# Side-chain choices in a minibinder for an integrating conjugative element protein

This site on a bacterial integrating conjugative element protein poses a mixed chemical problem. Exposed hydrophobic side chains lie among charged residues and backbone groups, so a binder must cover the greasy patches without burying polar atoms unpartnered. All structures and outcomes here come from computation, and none has been measured.

Target sequence: MKKHNKTWTRLIFLLCIISVALSKNSSAADFVYKKILLTQPINLVNIESYVNEILVVEPNFMIVKINKNTVIPGISLSPTKESDFIQRRVDIYFQDKQQLAHILKAGVDIFHKTKQKIVGRAFDAQIKQLEALGLTIFVGDNL

Starting binder, 65 residues: MKKRFVEKVFEEALERFNENLEKLAESDDEDNKELIKKYKEIIKQFAKRLKNDGITSEIIKKFLE

Backbone model:
Amino acid sequence: MKKHNKTWTRLIFLLCIISVALSKNSSAADFVYKKILLTQPINLVNIESYVNEILVVEPNFMIVKINKNTVIPGISLSPTKESDFIQRRVDIYFQDKQQLAHILKAGVDIFHKTKQKIVGRAFDAQIKQLEALGLTIFVGDNL
Amino acid sequence: MKKRFVEKVFEEALERFNENLEKLAESDDEDNKELIKKYKEIIKQFAKRLKNDGITSEIIKKFLE
Repeated sequence: MKKHNKTWTRLIFLLCIISVALSKNSSAADFVYKKILLTQPINLVNIESYVNEILVVEPNFMIVKINKNTVIPGISLSPTKESDFIQRRVDIYFQDKQQLAHILKAGVDIFHKTKQKIVGRAFDAQIKQLEALGLTIFVGDNL
Repeated sequence: MKKRFVEKVFEEALERFNENLEKLAESDDEDNKELIKKYKEIIKQFAKRLKNDGITSEIIKKFLE
């Protein structure tokens, strides 16, 4: 089936669903994942009107799925990617209070704590952050 | 009920923050008191923000008391 012999004469016509999908391959309906720091003065109810989905909520940030062309007035959006939100079962070992503070500030979900480790659930982005700080982490299967 | 998805998402987040706090407080912690206090304050500030933004929920009221 050939759609090009109709589309080039009827582009002012808004019924070209296929041409919209093809011509907008790089821009149309492209969603991206963005990090929003909640230290900014934003109205949290109004985020709903700008985002397609809320994937992560932590006390000091959230991750949203948003159209790449969308701007939230007065709000900085940081790039991120979907793979950063895959959660894993983790055992995170800490040697002192400073390392424990890093685990808690990273926002890891806590199942329980012993004197030497946190057992919990973490996103890959959190695991990378804590490994970069030198913590020893054992990663289980995807949850 | 007529809860917006945003309200549900934030209420579930508050419940999860509180569960993390409770599990941290129940462990055999010896020097977590400062971090627990700070985490409680962060949760309270988040709840205040939700209330100020117009989310009226019983769980939010619980954290503001």

The binder's helix 1 runs past target E48, I54, V57 and the strand from D109 to F111. Helix 2 returns past target L104, P59 and the loop from L38 to V45. Mutations always refer to the binder, and each variant is made from, and compared with, the best design so far.

## Variant 1

How does A13V+I55F, in helix 1 and the loop after helix 2, fare?

Prediction: It ranks lower and is set aside. V13 touches target V57 as alanine does, and F55 adds target L44 to its contact with V45. However, binder F17 loses target V57 and binder L50 loses target L44, so the added bulk may displace neighbours.

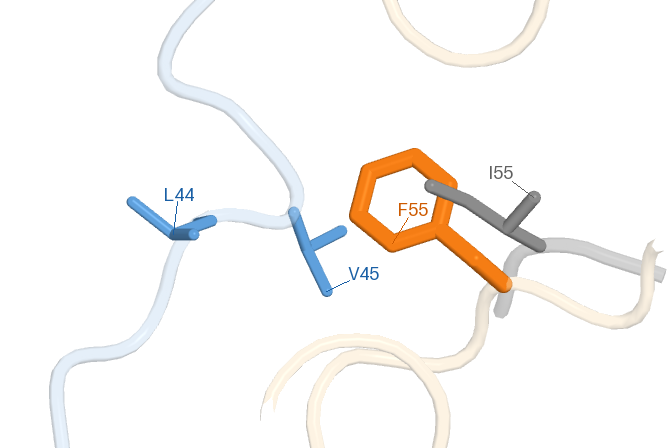
I55F beside target L44 and V45, with the old side chain gray, the new one orange and target residues blue. The close-ups each come from a single predicted structure, whose polar contacts are dashed; the text goes by what most predictions agree on, which may be fewer bonds.

## Variant 2

What does L24E+R49L, one mutation in each helix, do?

Prediction: The pair is predicted to be severely damaging, leaving no reliable pose. Binder L24 lies against target L104, I110 and K113, a largely greasy setting for a carboxylate. Binder R49 hydrogen-bonds to the backbone of target L38, Q40 and I42, which a leucine side chain cannot do. Either could be responsible.

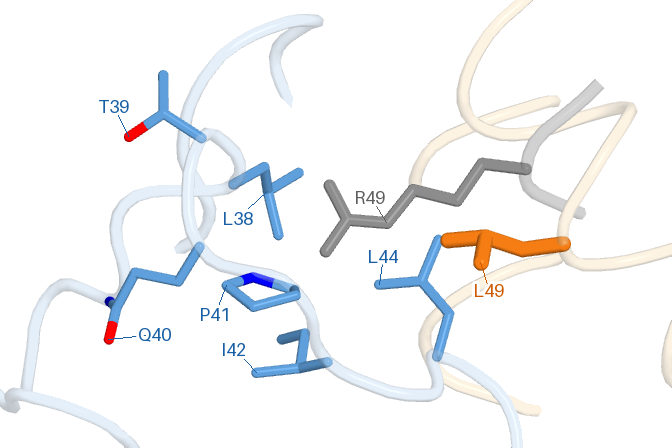
R49L laid onto the earlier pose, near target L38, Q40, I42 and L44.

## Variant 3

What follows from D28K+D53Y, in the loop between the helices and in helix 2?

Prediction: The variant ranks lower. K28 gives up a faint contact with target K115. Y53 keeps aspartate's hydrogen bond to the target L44 backbone, adds one to I47, and rests on L44, V45 and I47. Binder F10 and L50 lose target L44 and binder I55 loses V45, suggesting that the ring gains at their expense.

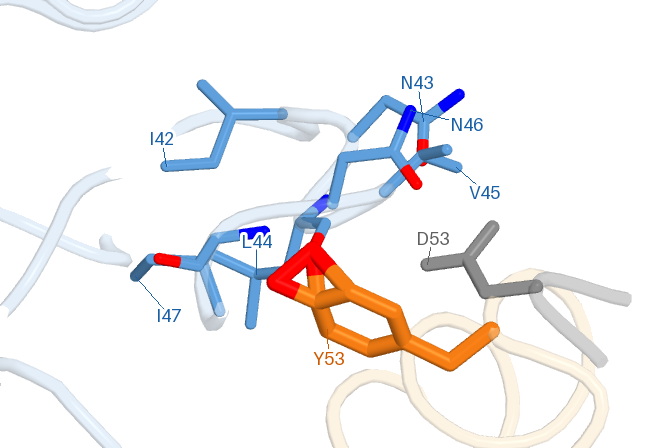
D53Y among target N43, L44, V45 and I47.

## Variant 4

How does D29W, in the loop between the helices, compare?

Prediction: It ranks far lower, and the binder can no longer be placed with confidence. Binder D29 only grazes target K113, so lost contacts hardly explain this. The indole may crowd the site, or the loop may need a small, charged residue.

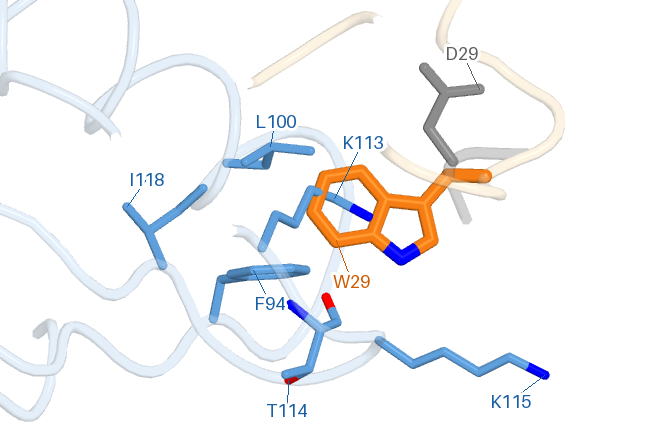
D29W laid onto the earlier pose, near target L100, K113 and K115.

## Variant 5

What is the effect of V6H+F17D, both in helix 1?

Prediction: Heavy damage is predicted, with no dependable pose. Binder V6 rests against target E48, and binder F17 covers target V57, E58 and P59. Aspartate would remove that cover and bring negative charge near E58, a plausible cause, though histidine may contribute.

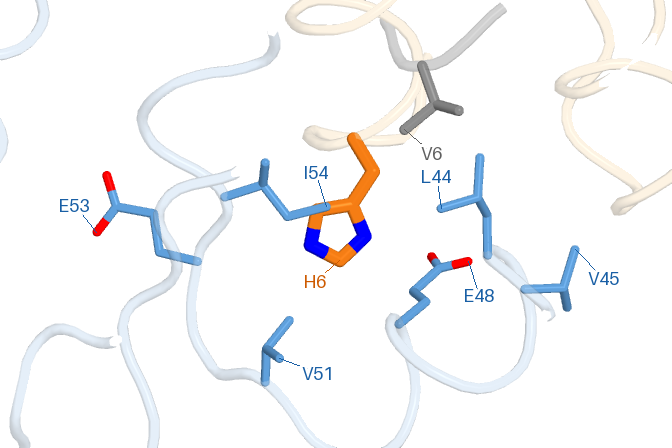
V6H near target L44, E48 and I54.

## Variant 6

How does A13I+F17W, a turn apart in helix 1, fare?

Prediction: It ranks lower. I13 extends from target V57 to E58 and P59, while W17 retains only P59. The pose shifts, and binder R16 and N20 lose their hydrogen bonds to the target V57 backbone and D109, respectively. The larger side chains seem to push the helix out of register.

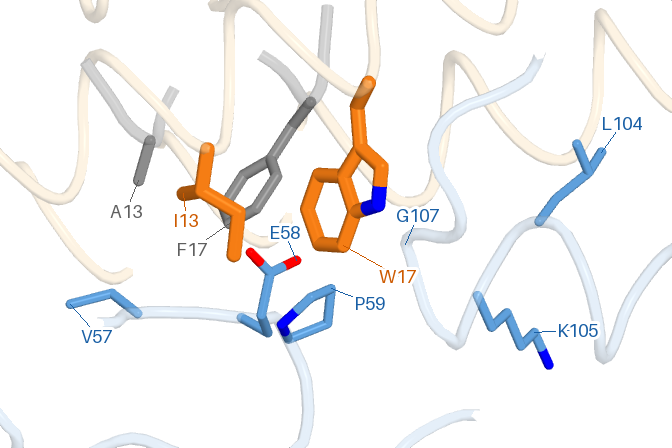
F17W and A13I beside target V57, E58 and P59.

## Variant 7

What does D28L+D53Y, in the connecting loop and helix 2, do?

Prediction: This ranks far lower, without a trustworthy pose. Aspartate's hold on target N43 and L44 is replaced, but Y53 does find a pose in variant 3. The difference points to leucine at 28, perhaps a poor fit for an exposed loop, at least alongside Y53.

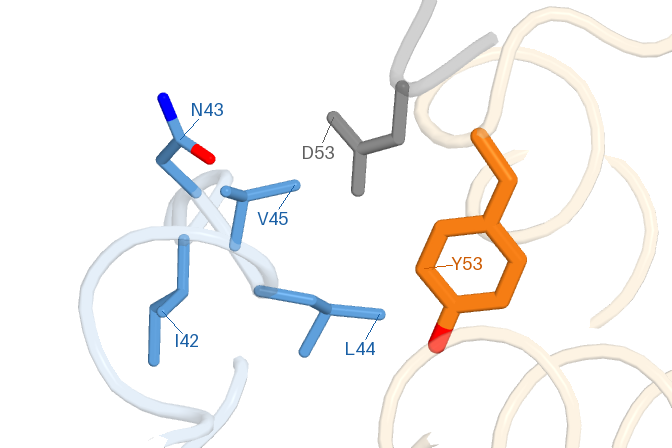
D53Y near target I42, N43, L44 and V45.

## Variant 8

What follows from F5K+D53M, one mutation in each helix?

Prediction: The pair is predicted to be advantageous and becomes the best design so far. K5 gives up phenylalanine's contact with target I54 and just brushes E48. M53 trades a backbone hydrogen bond for packing against target P41, I42 and L44. The pose shifts, bringing binder V6 and E7 onto target L44. Flexible, nonpolar methionine plausibly suits this loop, but the two contributions cannot be separated.

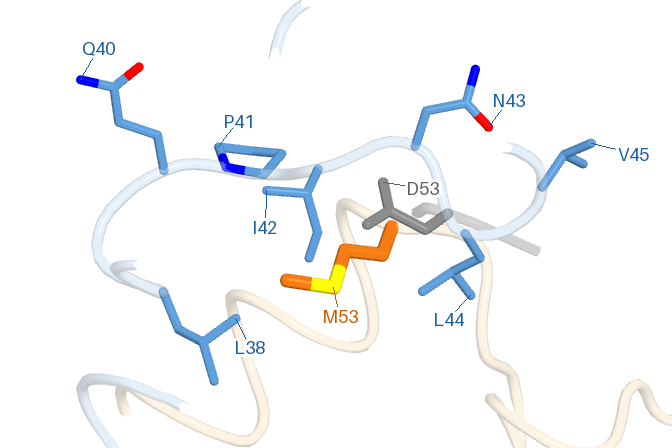
D53M beside target P41, I42 and L44.

## Variant 9

How does R16L+L24F, both in helix 1, compare?

Prediction: It ranks far lower, and no pose is convincing. Binder R16 hydrogen-bonds to the target V57 backbone and forms a salt bridge with D109. Leucine can do neither, although it removes a like charge near target R121. F24 may also be too bulky for leucine's place against target I110 and K113.

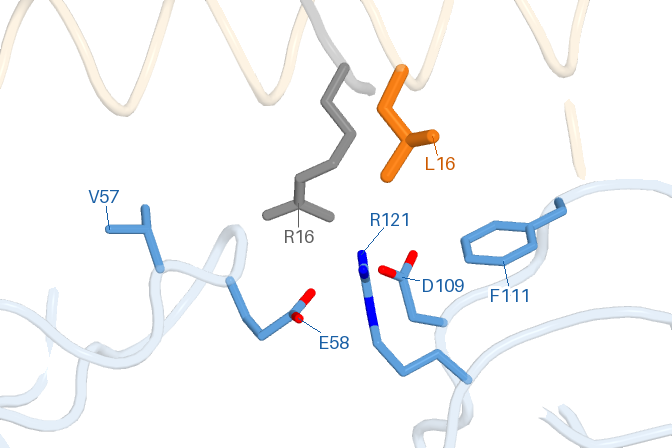
R16L laid onto the earlier pose, near target V57, E58, D109 and R121.

## Variant 10

What is the effect of R4S+M53Y, one mutation in each helix?

Prediction: The combination is predicted to be strongly damaging. S4 loses arginine's salt bridge with target E48. Y53 keeps only target L44 from methionine's contacts, and binder V6 and E7 come away from L44. Lost charge pairing and a less adaptable side chain could both matter.

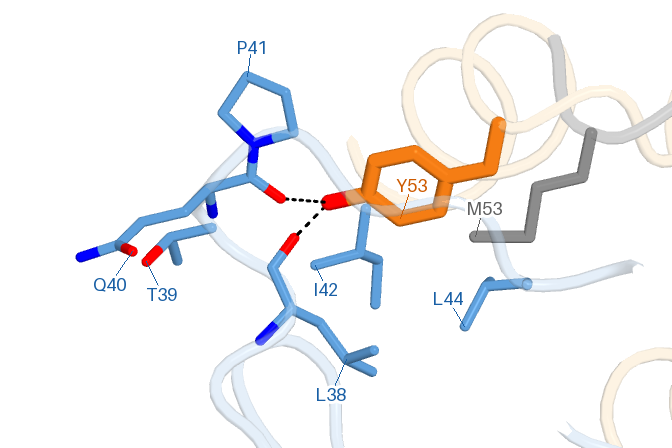
M53Y near target P41, I42 and L44.

## Variant 11

How does D29T+F46S, in the connecting loop and helix 2, fare?

Prediction: It falls far down the ranking, with the pose unresolved. Binder D29 now forms a salt bridge with target K113, which threonine cannot keep. Binder F46 covers target V57 and P59, where serine would probably leave a gap.

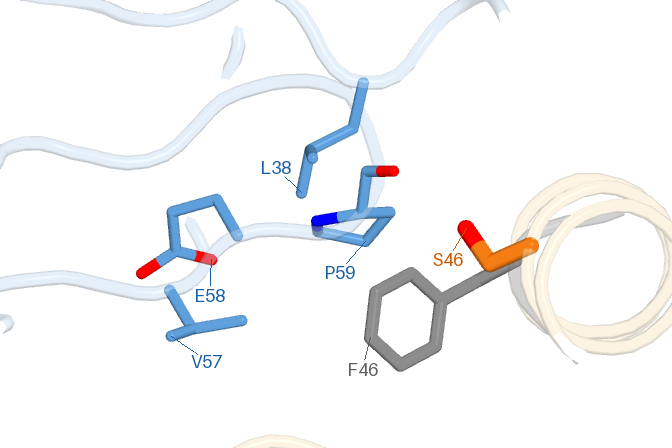
F46S laid onto the earlier pose, near target L38, V57 and P59.

## Variant 12

What does K23N, late in helix 1, do?

Prediction: It ranks higher and is carried forward. Lysine only skims target F111, whereas N23 hydrogen-bonds to the target I110 backbone and nestles against I110 and F111. Binder N20 also gains packing on I110. A short amide appears well matched to this strand's available backbone.

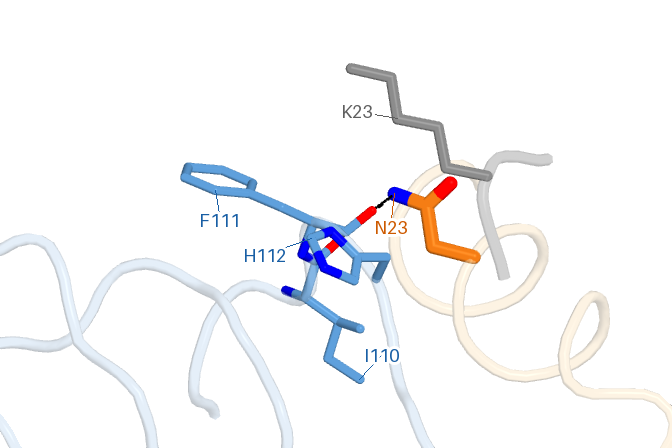
K23N beside target I110, F111 and H112.

## Variant 13

What follows from M53R, in helix 2?

Prediction: The mutation is predicted to be damaging. R53 hydrogen-bonds to the target L44 backbone, touches V45 and forms a salt bridge with E48, but abandons methionine's packing on P41, I42 and L44. Binder V6 and I55 also lose L44. The polar gains apparently do not repay the lost cover.

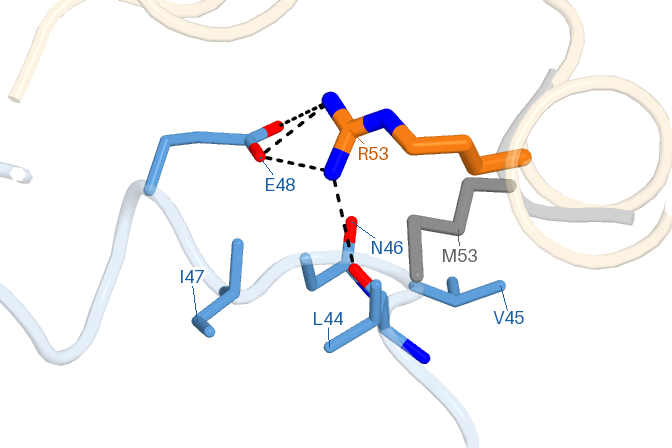
M53R near target L44, V45 and E48, with the old binder laid onto the new pose.

## Variant 14

How does N20F+L35I, one mutation in each helix, compare?

Prediction: It ranks lower. F20 touches target L104 and I110 but cannot keep asparagine's hydrogen bonds to D109 and the I110 backbone, and binder N23 loses its own bond to I110. I35 exchanges target L100 for L104 while keeping A101. The broken polar network is the likelier cause.

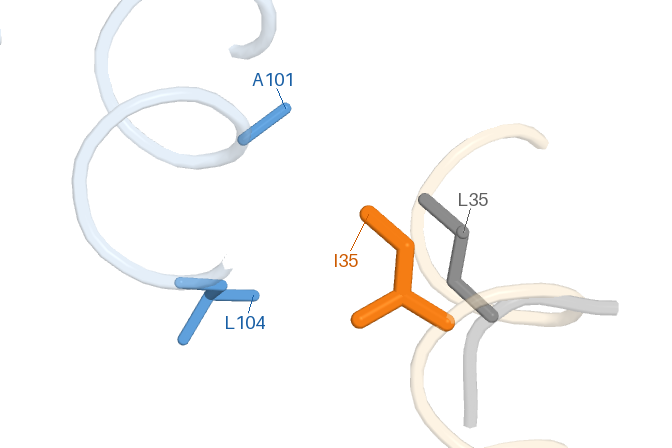
L35I beside target A101 and L104, with the old binder laid onto the new pose.

## Variant 15

What is the effect of E7D, early in helix 1?

Prediction: The variant ranks lower. Binder E7 rests on target L44, which the shorter aspartate scarcely reaches. With charge unchanged, the cost may come from lost reach or from aspartate's weaker preference for helices.

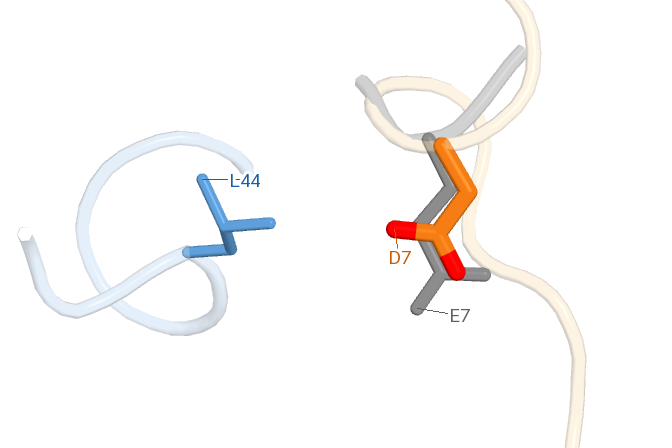
E7D beside target L44, with the old binder laid onto the new pose.

## Variant 16

How does A13I+S27W, in helix 1 and the loop after it, fare?

Prediction: Together they are predicted to be very damaging. I13 adds target E58 to V57, and W27 lies on target H112 instead of K113. Binder F10 loses target M62 and binder R16 loses its bond to the V57 backbone. Both losses also occur in variant 6, hinting that isoleucine crowds this spot.

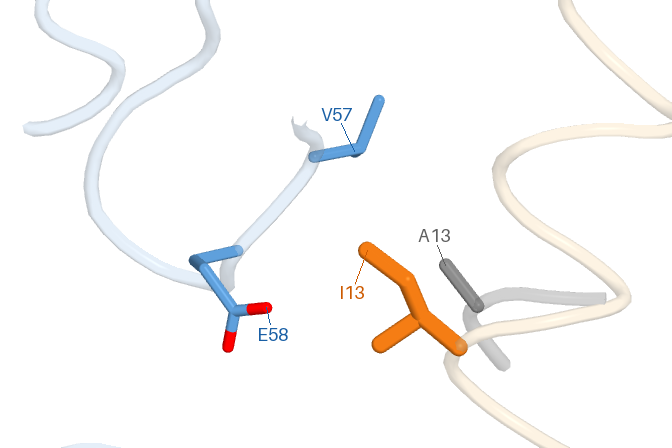
A13I beside target V57 and E58.

## Variant 17

What does L50V+I55F, in helix 2 and the following loop, do?

Prediction: It ranks higher and becomes the best design so far. Position 50 has no lasting target contact before or after, and F55 loses isoleucine's contact with target L44. Elsewhere, binder M1 gains backbone hydrogen bonds with target E48 and V51. Local contacts do not explain the improvement, and since I55F also appears in the lower-ranked variant 1, its value may depend on context.

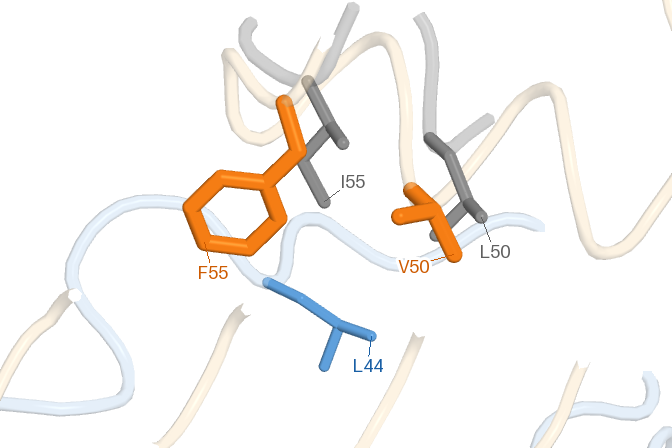
I55F and L50V, shown with target L44.

## Variant 18

What follows from N20S, in helix 1?

Prediction: Serine is predicted to be damaging. It keeps the hydrogen bond to the target I110 backbone but loses D109, and binder M1 lets go of target E48 and V51. Asparagine seems to have the length and polar groups to bridge D109 and I110, which neither serine nor phenylalanine manages.

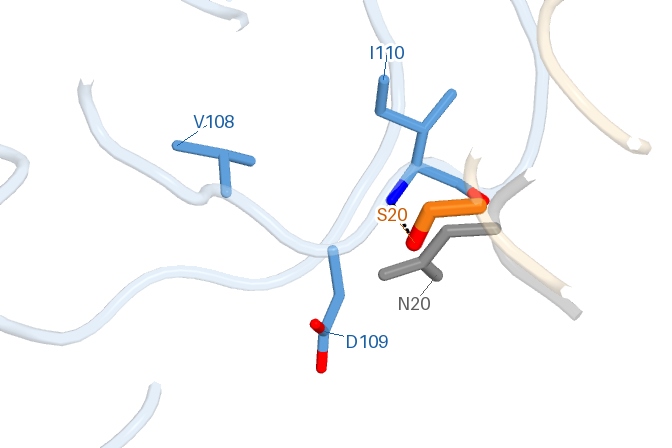
N20S beside target V108, D109 and I110.

## Variant 19

How does M53Q, in helix 2, compare?

Prediction: It ranks lower. Binder M53 sits on target L44, while glutamine makes only glancing contact with V45. The two are similar in length, so the polar tip is the likely drawback.

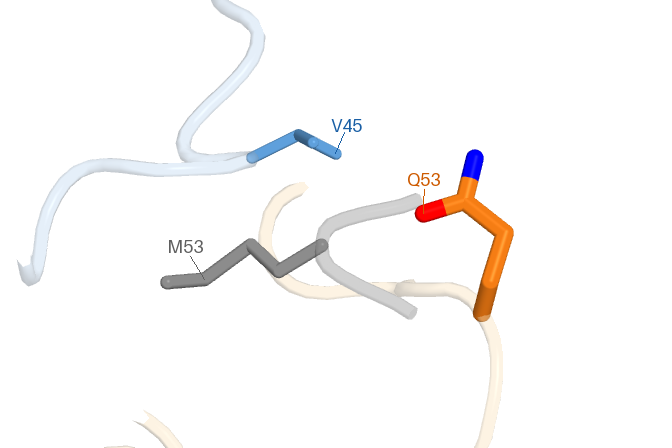
M53Q near target V45, with the old binder laid onto the new pose.

## What this target wants from a binder

The best design overall is variant 17, carrying F5K+K23N+L50V+D53M+I55F. It ranks far higher than the start, and its interface is predicted with confidence.

Final sequence: MKKRKVEKVFEEALERFNENLENLAESDDEDNKELIKKYKEIIKQFAKRVKNMGFTSEIIKKFLE

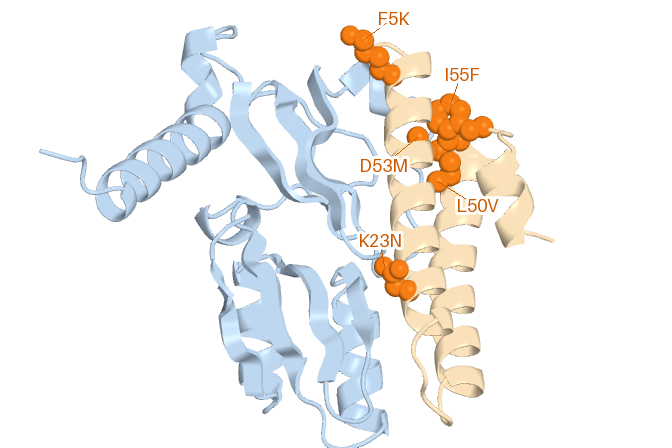
The final complex, with the target pale blue, the binder pale orange and side chains that differ from the start as orange spheres.

The predictions favor a hydrophobic centre, with binder F10, A13, F17 and F46 covering target V57, P59 and M62, and binder L35, Y39 and I42 meeting target L104. At binder position 53, methionine against target L44 is preferred to arginine or glutamine, and every variant with tyrosine there ranks lower.

Along the target strand, they favor polar side chains of the right reach. Binder N20 bridges target D109 and the I110 backbone, and binder N23 also bonds to that backbone. The other polar anchors are binder R16 at target V57, E58 and D109, binder D29 at target K113, and binder R49 at the target L38 backbone. The binder's M1 pairs with the backbone of target E48 and V51.

The predictions disfavor shortening binder E7 or N20 and placing tryptophan at 29. Evidence from paired mutations, which is less certain, also argues against enlarging A13, making F17 or F46 small and polar, and replacing R16 or R49 with leucine. Extra contacts at one position are a poor guide when neighbouring residues lose theirs.